Substitutions in a minibinder against an Alicyclobacillus regulator

The target was a helix-turn-helix transcriptional regulator from Alicyclobacillus, or possibly one domain of it.

Target sequence: MVMLNVNVEKLSDLLLERGWSQQRLAKELCVNPSYVSLVVNRRRNPSSRFVSGVLSAFPSVRFEELFKVS

Starting minibinder: SKRLEEISDIMQLAFRAEDPEEVLALFRRFVEAVEEFARESGGSESLERLLKEFAEAAEKAREESDEEEFMYELIYLVMQLYVAVIEEEEESQ

Predicted starting complex, target first:
Amino acid sequence: MVMLNVNVEKLSDLLLERGWSQQRLAKELCVNPSYVSLVVNRRRNPSSRFVSGVLSAFPSVRFEELFKVS
Amino acid sequence: SKRLEEISDIMQLAFRAEDPEEVLALFRRFVEAVEEFARESGGSESLERLLKEFAEAAEKAREESDEEEFMYELIYLVMQLYVAVIEEEEESQ
């Protein structure tokens, strides 16, 4: 299993520009807010649903800008 | 490299595809591109093993999952293969 780390600063900037909280992001992705928090704090590996959902919500952003292999 | 760019571009499309048929088609294109990458790299044994394992995993997911679950399993496999390609490229540098 490969571990991915989210670029928290970039994600936070994207959410701020959109006016979204992490809870709003969780709602848009149909995941629990606690799961989003765990991923952002690098306590949980991002699922394909999380990755696909975030990249769909921010279509100009490439995978490599938001996620790094650890 | 041009092959790595193609692999990344197909992956970006897979993340944003809206239906399972599109994801499956992109998965097949992705696998073909990784196969070409492996050949161009002198026949990577580790990538060839992963490609076989992931073809089996995709077939199992197709049989055991509903359409949405199958789609996300394919995207998961694309993510795993992409990382393996990047690691192989870094090791060959």

All structures and changes in binding described here were computed predictions, and none was checked by experiment.

The first mutant changed the binder's Gln12 to Met and Phe15 to Leu in helix 1, and Tyr72 to Asp in helix 4. It underperformed the starting design in silico. Gln12 had hydrogen-bonded to the target's Glu64 and Phe63 backbone, whereas Met lay against Leu55. Leu15 covered less of the target than Phe, and Asp72 only grazed Ser48. The binder shifted, and its Ser8 and Asp9 lost their polar links to the target. No single substitution could be blamed, and the starting design remained the incumbent.

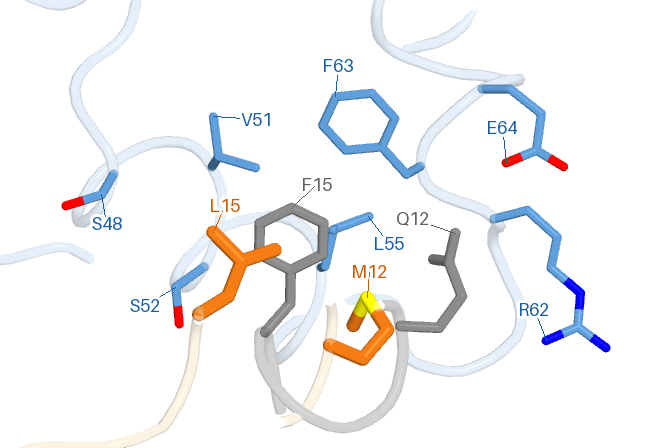
Phe15 to Leu and Gln12 to Met near the target's Val51, Leu55, Phe63 and Glu64, with old side chains gray, new ones orange and target residues blue. Here and below, any dashes link polar atoms that lie close in one sampled model; the discussion ignores those that don't recur across predictions.

Changing Met79 to Phe, in helix 4, gave a mutant that underperformed badly in silico. Met79 had rested against the target's Ser48 and Val51, and with Phe no reliable complex emerged. A rigid ring probably could not fit where the flexible methionine had.

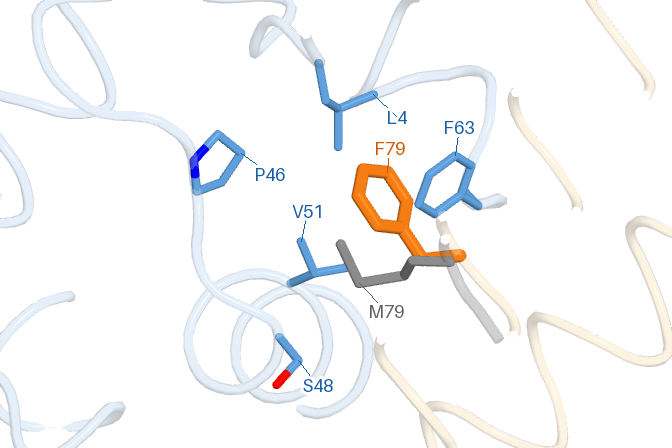
Met79 to Phe beside the target's Ser48, Val51 and Phe63.

Gln80 to Phe, one residue along, performed on a par with the incumbent in silico and was not kept. Gln had touched the target's Val2 and hydrogen-bonded to its backbone. Phe lay against Met1 and Val2, while the binder's Tyr76 took over the backbone bond and Val83 lost contact with Val2. The gains and losses appeared to cancel.

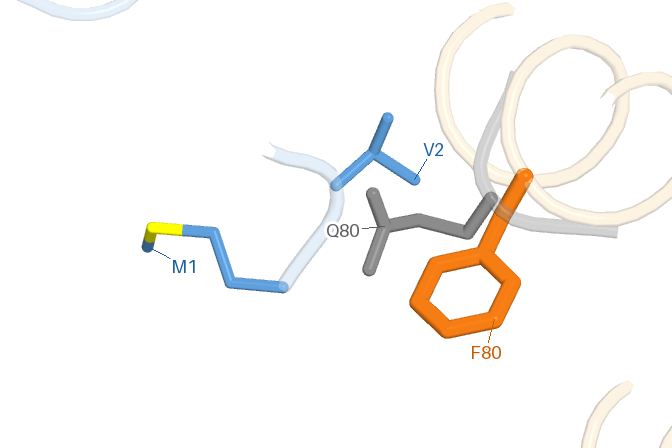
Gln80 to Phe beside the target's Met1 and Val2.

With Tyr72 to Leu alone, the next mutant underperformed in silico. Leu preserved the backbone hydrogen bond to the target's Ser48 and the contact with Arg49, and even added packing against Ser48, so the contacts did not explain the decline. An aromatic face may suit the flat guanidinium group of arginine better than an aliphatic side chain does.

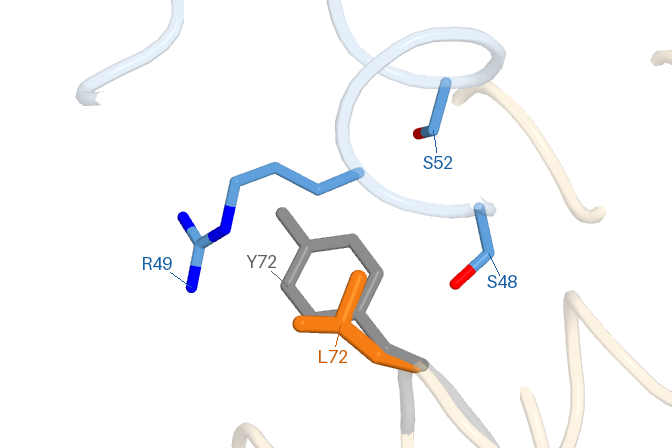
Tyr72 to Leu near the target's Ser48 and Arg49.

Gln12 to Phe, Arg16 to Leu and Glu87 to Ile together underperformed by a wide margin in silico. The binder could no longer be placed with confidence. Arg16, in helix 1, had hydrogen-bonded to the target's backbone at Leu55, Pro59 and Val61, while Glu87, in helix 4, had only brushed Val69. Neither Phe12 nor Leu16 could offer side-chain hydrogen bonds, a plausible cause, although the substitutions were not separated.

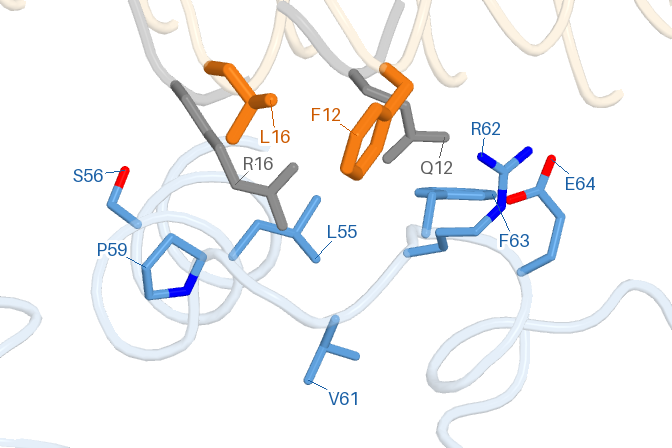
Arg16 to Leu and Gln12 to Phe near the target's Leu55, Pro59, Val61, Phe63 and Glu64.

The next mutant combined Gln12 to Asn, Glu18 to Lys and Lys52 to Arg. It outperformed the starting design in silico and became the incumbent. Asn12 reproduced the contacts of Gln with a shorter amide, lying against the target's Arg62 and bonding to Glu64 and the Phe63 backbone. Lys18, in a binder loop, just reached the target's Ser56, and the binder's residue 52, in helix 3, made no lasting contact before or after. These small differences did not reveal which substitution helped.

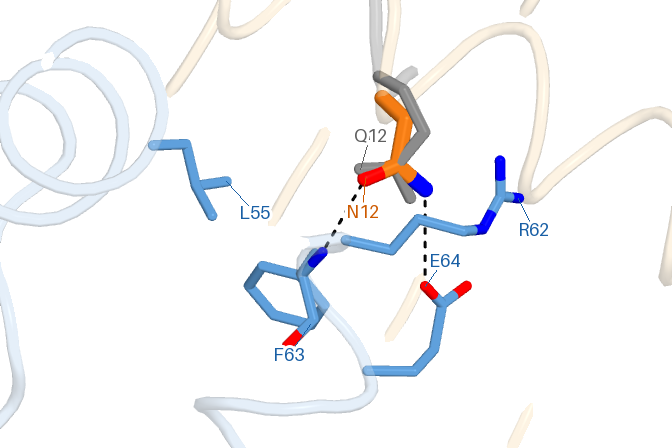
Gln12 to Asn beside the target's Arg62, Phe63 and Glu64.

A mutant carrying Phe15 to Glu, Gln80 to Pro and Ile86 to Pro heavily underperformed the incumbent in silico. No dependable binding pose was found. Phe15 had sat against the target's Val51, Ser52, Leu55 and Phe63, a mostly nonpolar patch ill suited to a carboxylate. Gln80 and Ile86 had no stable target contacts in this incumbent, but prolines there could have disrupted helix 4. Either effect might have sufficed.

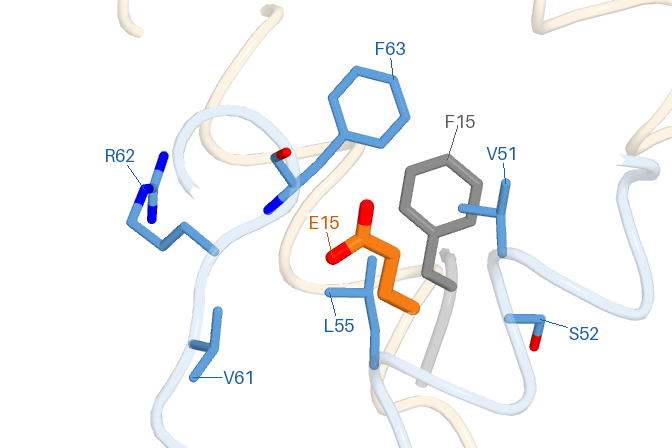
Phe15 to Glu, overlaid on the earlier design's pose, near the target's Val51, Leu55 and Phe63.

Tested alone, Phe15 to Leu outperformed the incumbent in silico and was carried forward. Leu kept the backbone hydrogen bond to the target's Ser52 and the packing against Leu55 and Phe63, though not against Val51 or Ser52. The binder's Met79 now reached Phe63 and Gln80 bonded to the Val2 backbone again, while Arg16 lost its bond to Pro59. The smaller hydrophobic side chain may have let helix 4 settle more snugly. The first mutant had also contained Leu15, so its decline probably came from the accompanying substitutions or the different background.

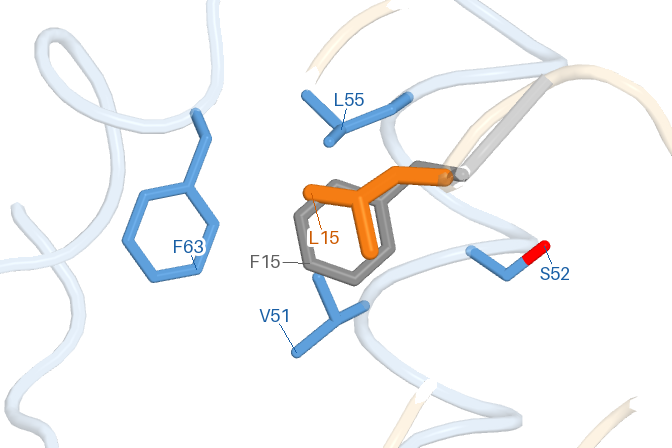
Phe15 to Leu among the target's Val51, Ser52, Leu55 and Phe63.

Met71 to Arg, in helix 4, left performance in silico essentially unchanged and was set aside. Met had made no persistent contact, and Arg only skimmed the target's Ser52. The binder's Arg16, Lys18 and Tyr76 gained hydrogen bonds and Gln80 lost its own, with no net predicted benefit.

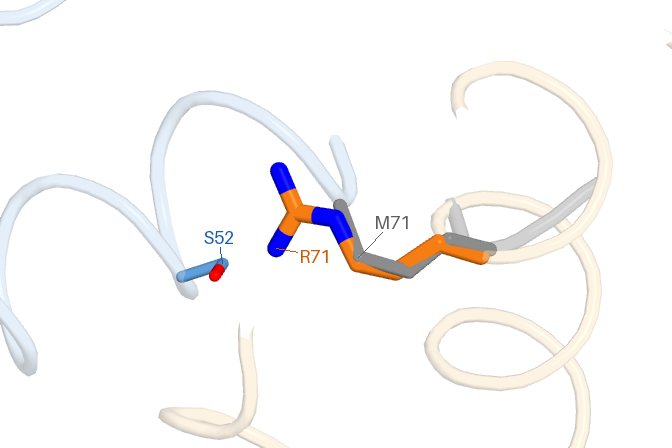
Met71 to Arg near the target's Ser52.

Glu87 to Lys also matched the incumbent in silico and was not retained. Both side chains made only glancing contact with the target's Val69, so charge seemed to matter little at this edge of the interface.

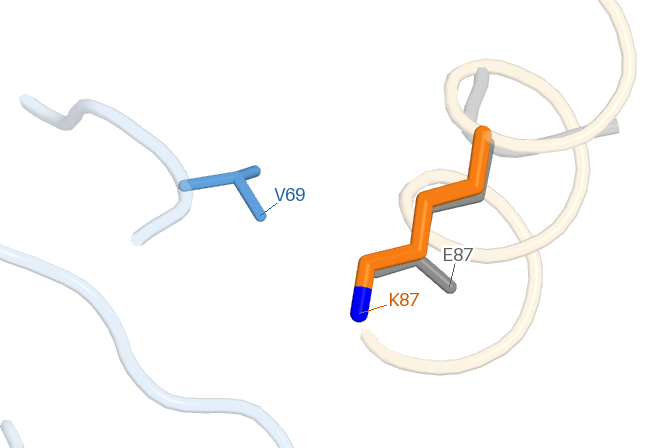
Glu87 to Lys near the target's Val69.

Changing Val83 to Lys, in helix 4, produced a new incumbent, which outperformed the previous one in silico. Val had packed against the target's Val2 and Val69. Lys kept the Val69 contact and added a hydrogen bond to the backbone of Ser70, the last residue of the target sequence. The binder's Tyr76 and Met79 moved onto Val2, with Tyr76 replacing Gln80 as its backbone partner. Lysine probably suited this spot because its hydrocarbon stem could cover a valine while its amine reached a polar group beyond.

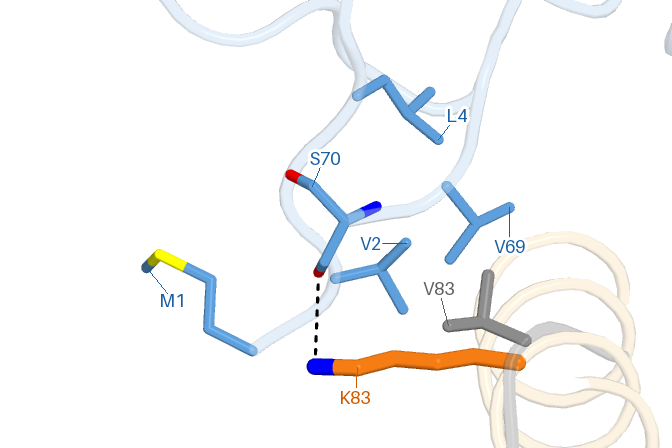
Val83 to Lys near the target's Val2, Val69 and Ser70.

Asn12 to Arg, Lys18 to Val and Tyr76 to Asn, made together, underperformed severely in silico. The model gave no trustworthy complex. Arg12 would have put a long cation beside the target's Arg62, Val18 may have been too short to touch Ser56 as Lys had, and Asn76 was unlikely to reach Val2 as Tyr had. Their individual costs remained unknown.

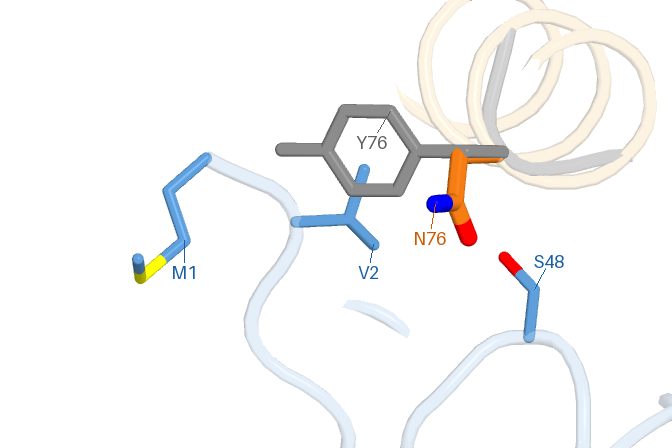
Tyr76 to Asn, overlaid on the earlier design's pose, near the target's Val2 and Ser48.

Glu45 to Arg made no appreciable difference in silico, and the incumbent stood. Neither side chain at this helix 3 position engaged the target, which probably explained why reversing the charge had so little effect.

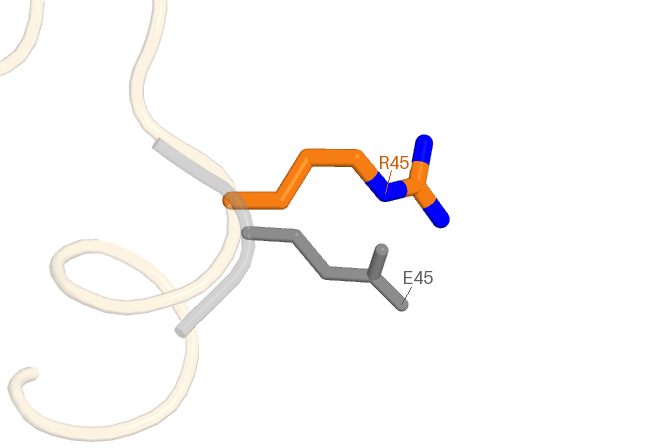
Glu45 to Arg, with no target residue close enough to be drawn.

The following mutant changed Met11 to Leu, Gln80 to Leu and Tyr82 to Leu, and it drastically underperformed in silico. Its position on the target was uncertain. Met11, in helix 1, and Tyr82, in helix 4, had both pressed against the target's Phe63, and Tyr82 had also contacted Val69 and hydrogen-bonded to Glu64. Since position 80 had earlier tolerated a hydrophobic Phe, suspicion fell more on the other substitutions, particularly the loss of the tyrosine ring and hydroxyl.

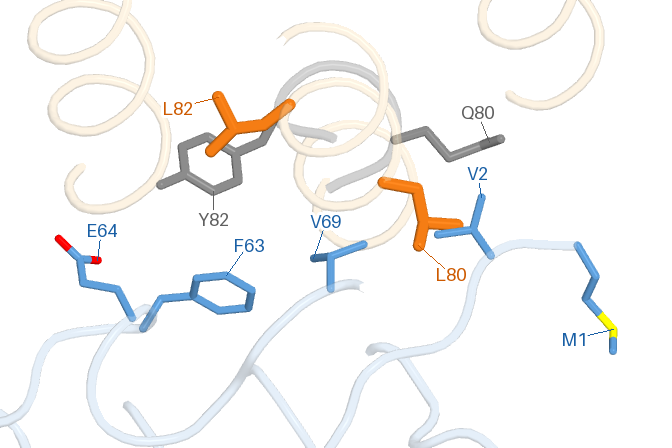
Tyr82 to Leu and Gln80 to Leu near the target's Val2, Phe63, Glu64 and Val69.

On its own, Gln80 to Glu underperformed the incumbent in silico. Gln had rested on the target's Val2, but Glu made no consistent contact. The binder's Lys83 and Glu87 picked up Val2, while Tyr76 lost its bond to that residue's backbone, Tyr72 stopped packing on Ser48 and Lys18 left Ser56. Given that Phe had been tolerated here, a negative charge beside the nonpolar Val2 was a likelier problem than size.

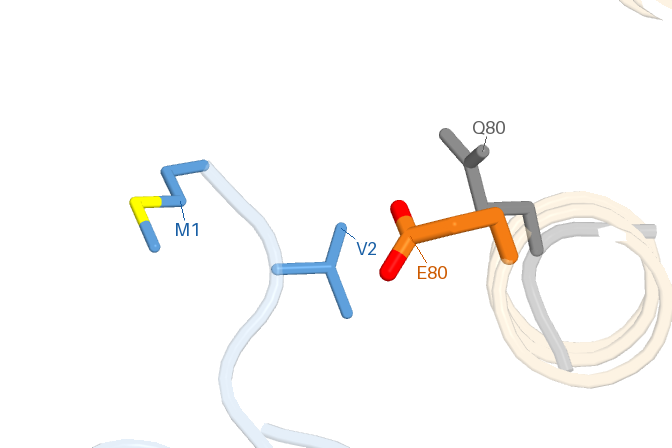
Gln80 to Glu beside the target's Met1 and Val2.

Leu15 to Ile, Tyr72 to Asn and Tyr76 to Leu gave a mutant that underperformed in silico. Ile15 retained the contacts of Leu, which by then included the target's Val51, and added packing against Ser52. Asn72 held on to Ser48 but lost Arg49, and Leu76 touched Val2 without the tyrosine's hydrogen bonds. The binder's Met79 also came away from Ser48 and Val51, and Lys18 from Ser56. Losing the tyrosines was a plausible cause, but Ile15 could not be cleared.

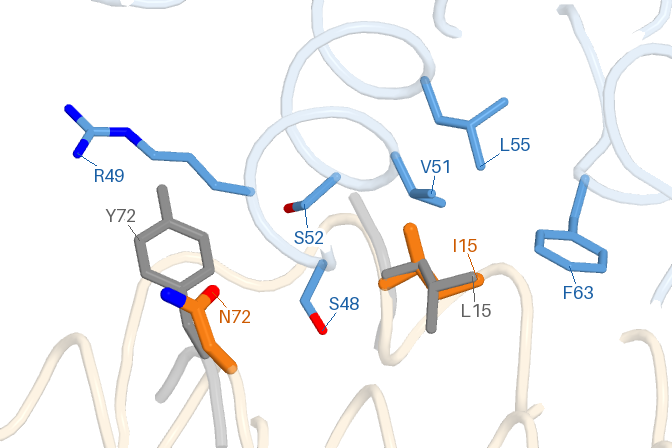
Leu15 to Ile and Tyr72 to Asn near the target's Ser48, Arg49, Val51, Leu55 and Phe63.

The best design overall carried Gln12 to Asn, Phe15 to Leu, Glu18 to Lys, Lys52 to Arg and Val83 to Lys. It far outperformed the starting design in silico, and its interface was modelled with confidence.

Final minibinder: SKRLEEISDIMNLALRAKDPEEVLALFRRFVEAVEEFARESGGSESLERLLREFAEAAEKAREESDEEEFMYELIYLVMQLYKAVIEEEEESQ

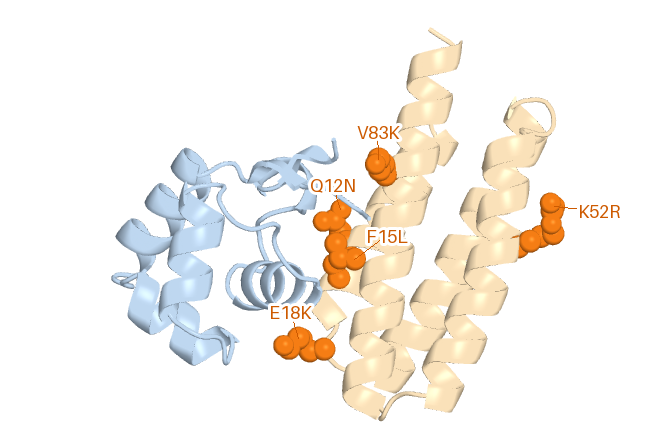
The whole final complex, with the target pale blue, the binder pale orange and side chains that differ from the start shown as orange spheres.

For this target, the predictions favored a hydrophobic center supplied by binder helices 1 and 4. Met11, Leu15, Met79 and Tyr82 gathered around the target's Phe63, with Leu15 also covering Val51 and Leu55. Leu was preferred to Phe at position 15 when compared directly, and flexible Met was strongly preferred to Phe at 79.

Around that center, the predictions favored polar side chains able to reach the target's charges and exposed backbone. The binder's Ser8, Asp9 and an amide at 12 addressed the target's Arg62 and Glu64, while Arg16 bonded to the backbone at Leu55 and Val61. On helix 4, Glu68 and Tyr72 met the target's Arg49, Tyr76 bonded to Val2, Tyr82 to Glu64, and Lys83 spanned Val69 and Ser70. Several of these roles rested on modelled contacts or combined substitutions alone.

The predictions argued against Phe at binder position 79, Leu at 72 and Glu at 80. Less directly, they discouraged replacing the amide at 12, removing Arg16 or the interface tyrosines, burying a charge at 15 and putting proline in helix 4. The substitutions tried alone at positions 45, 71 and 87 brought no clear change in predicted binding.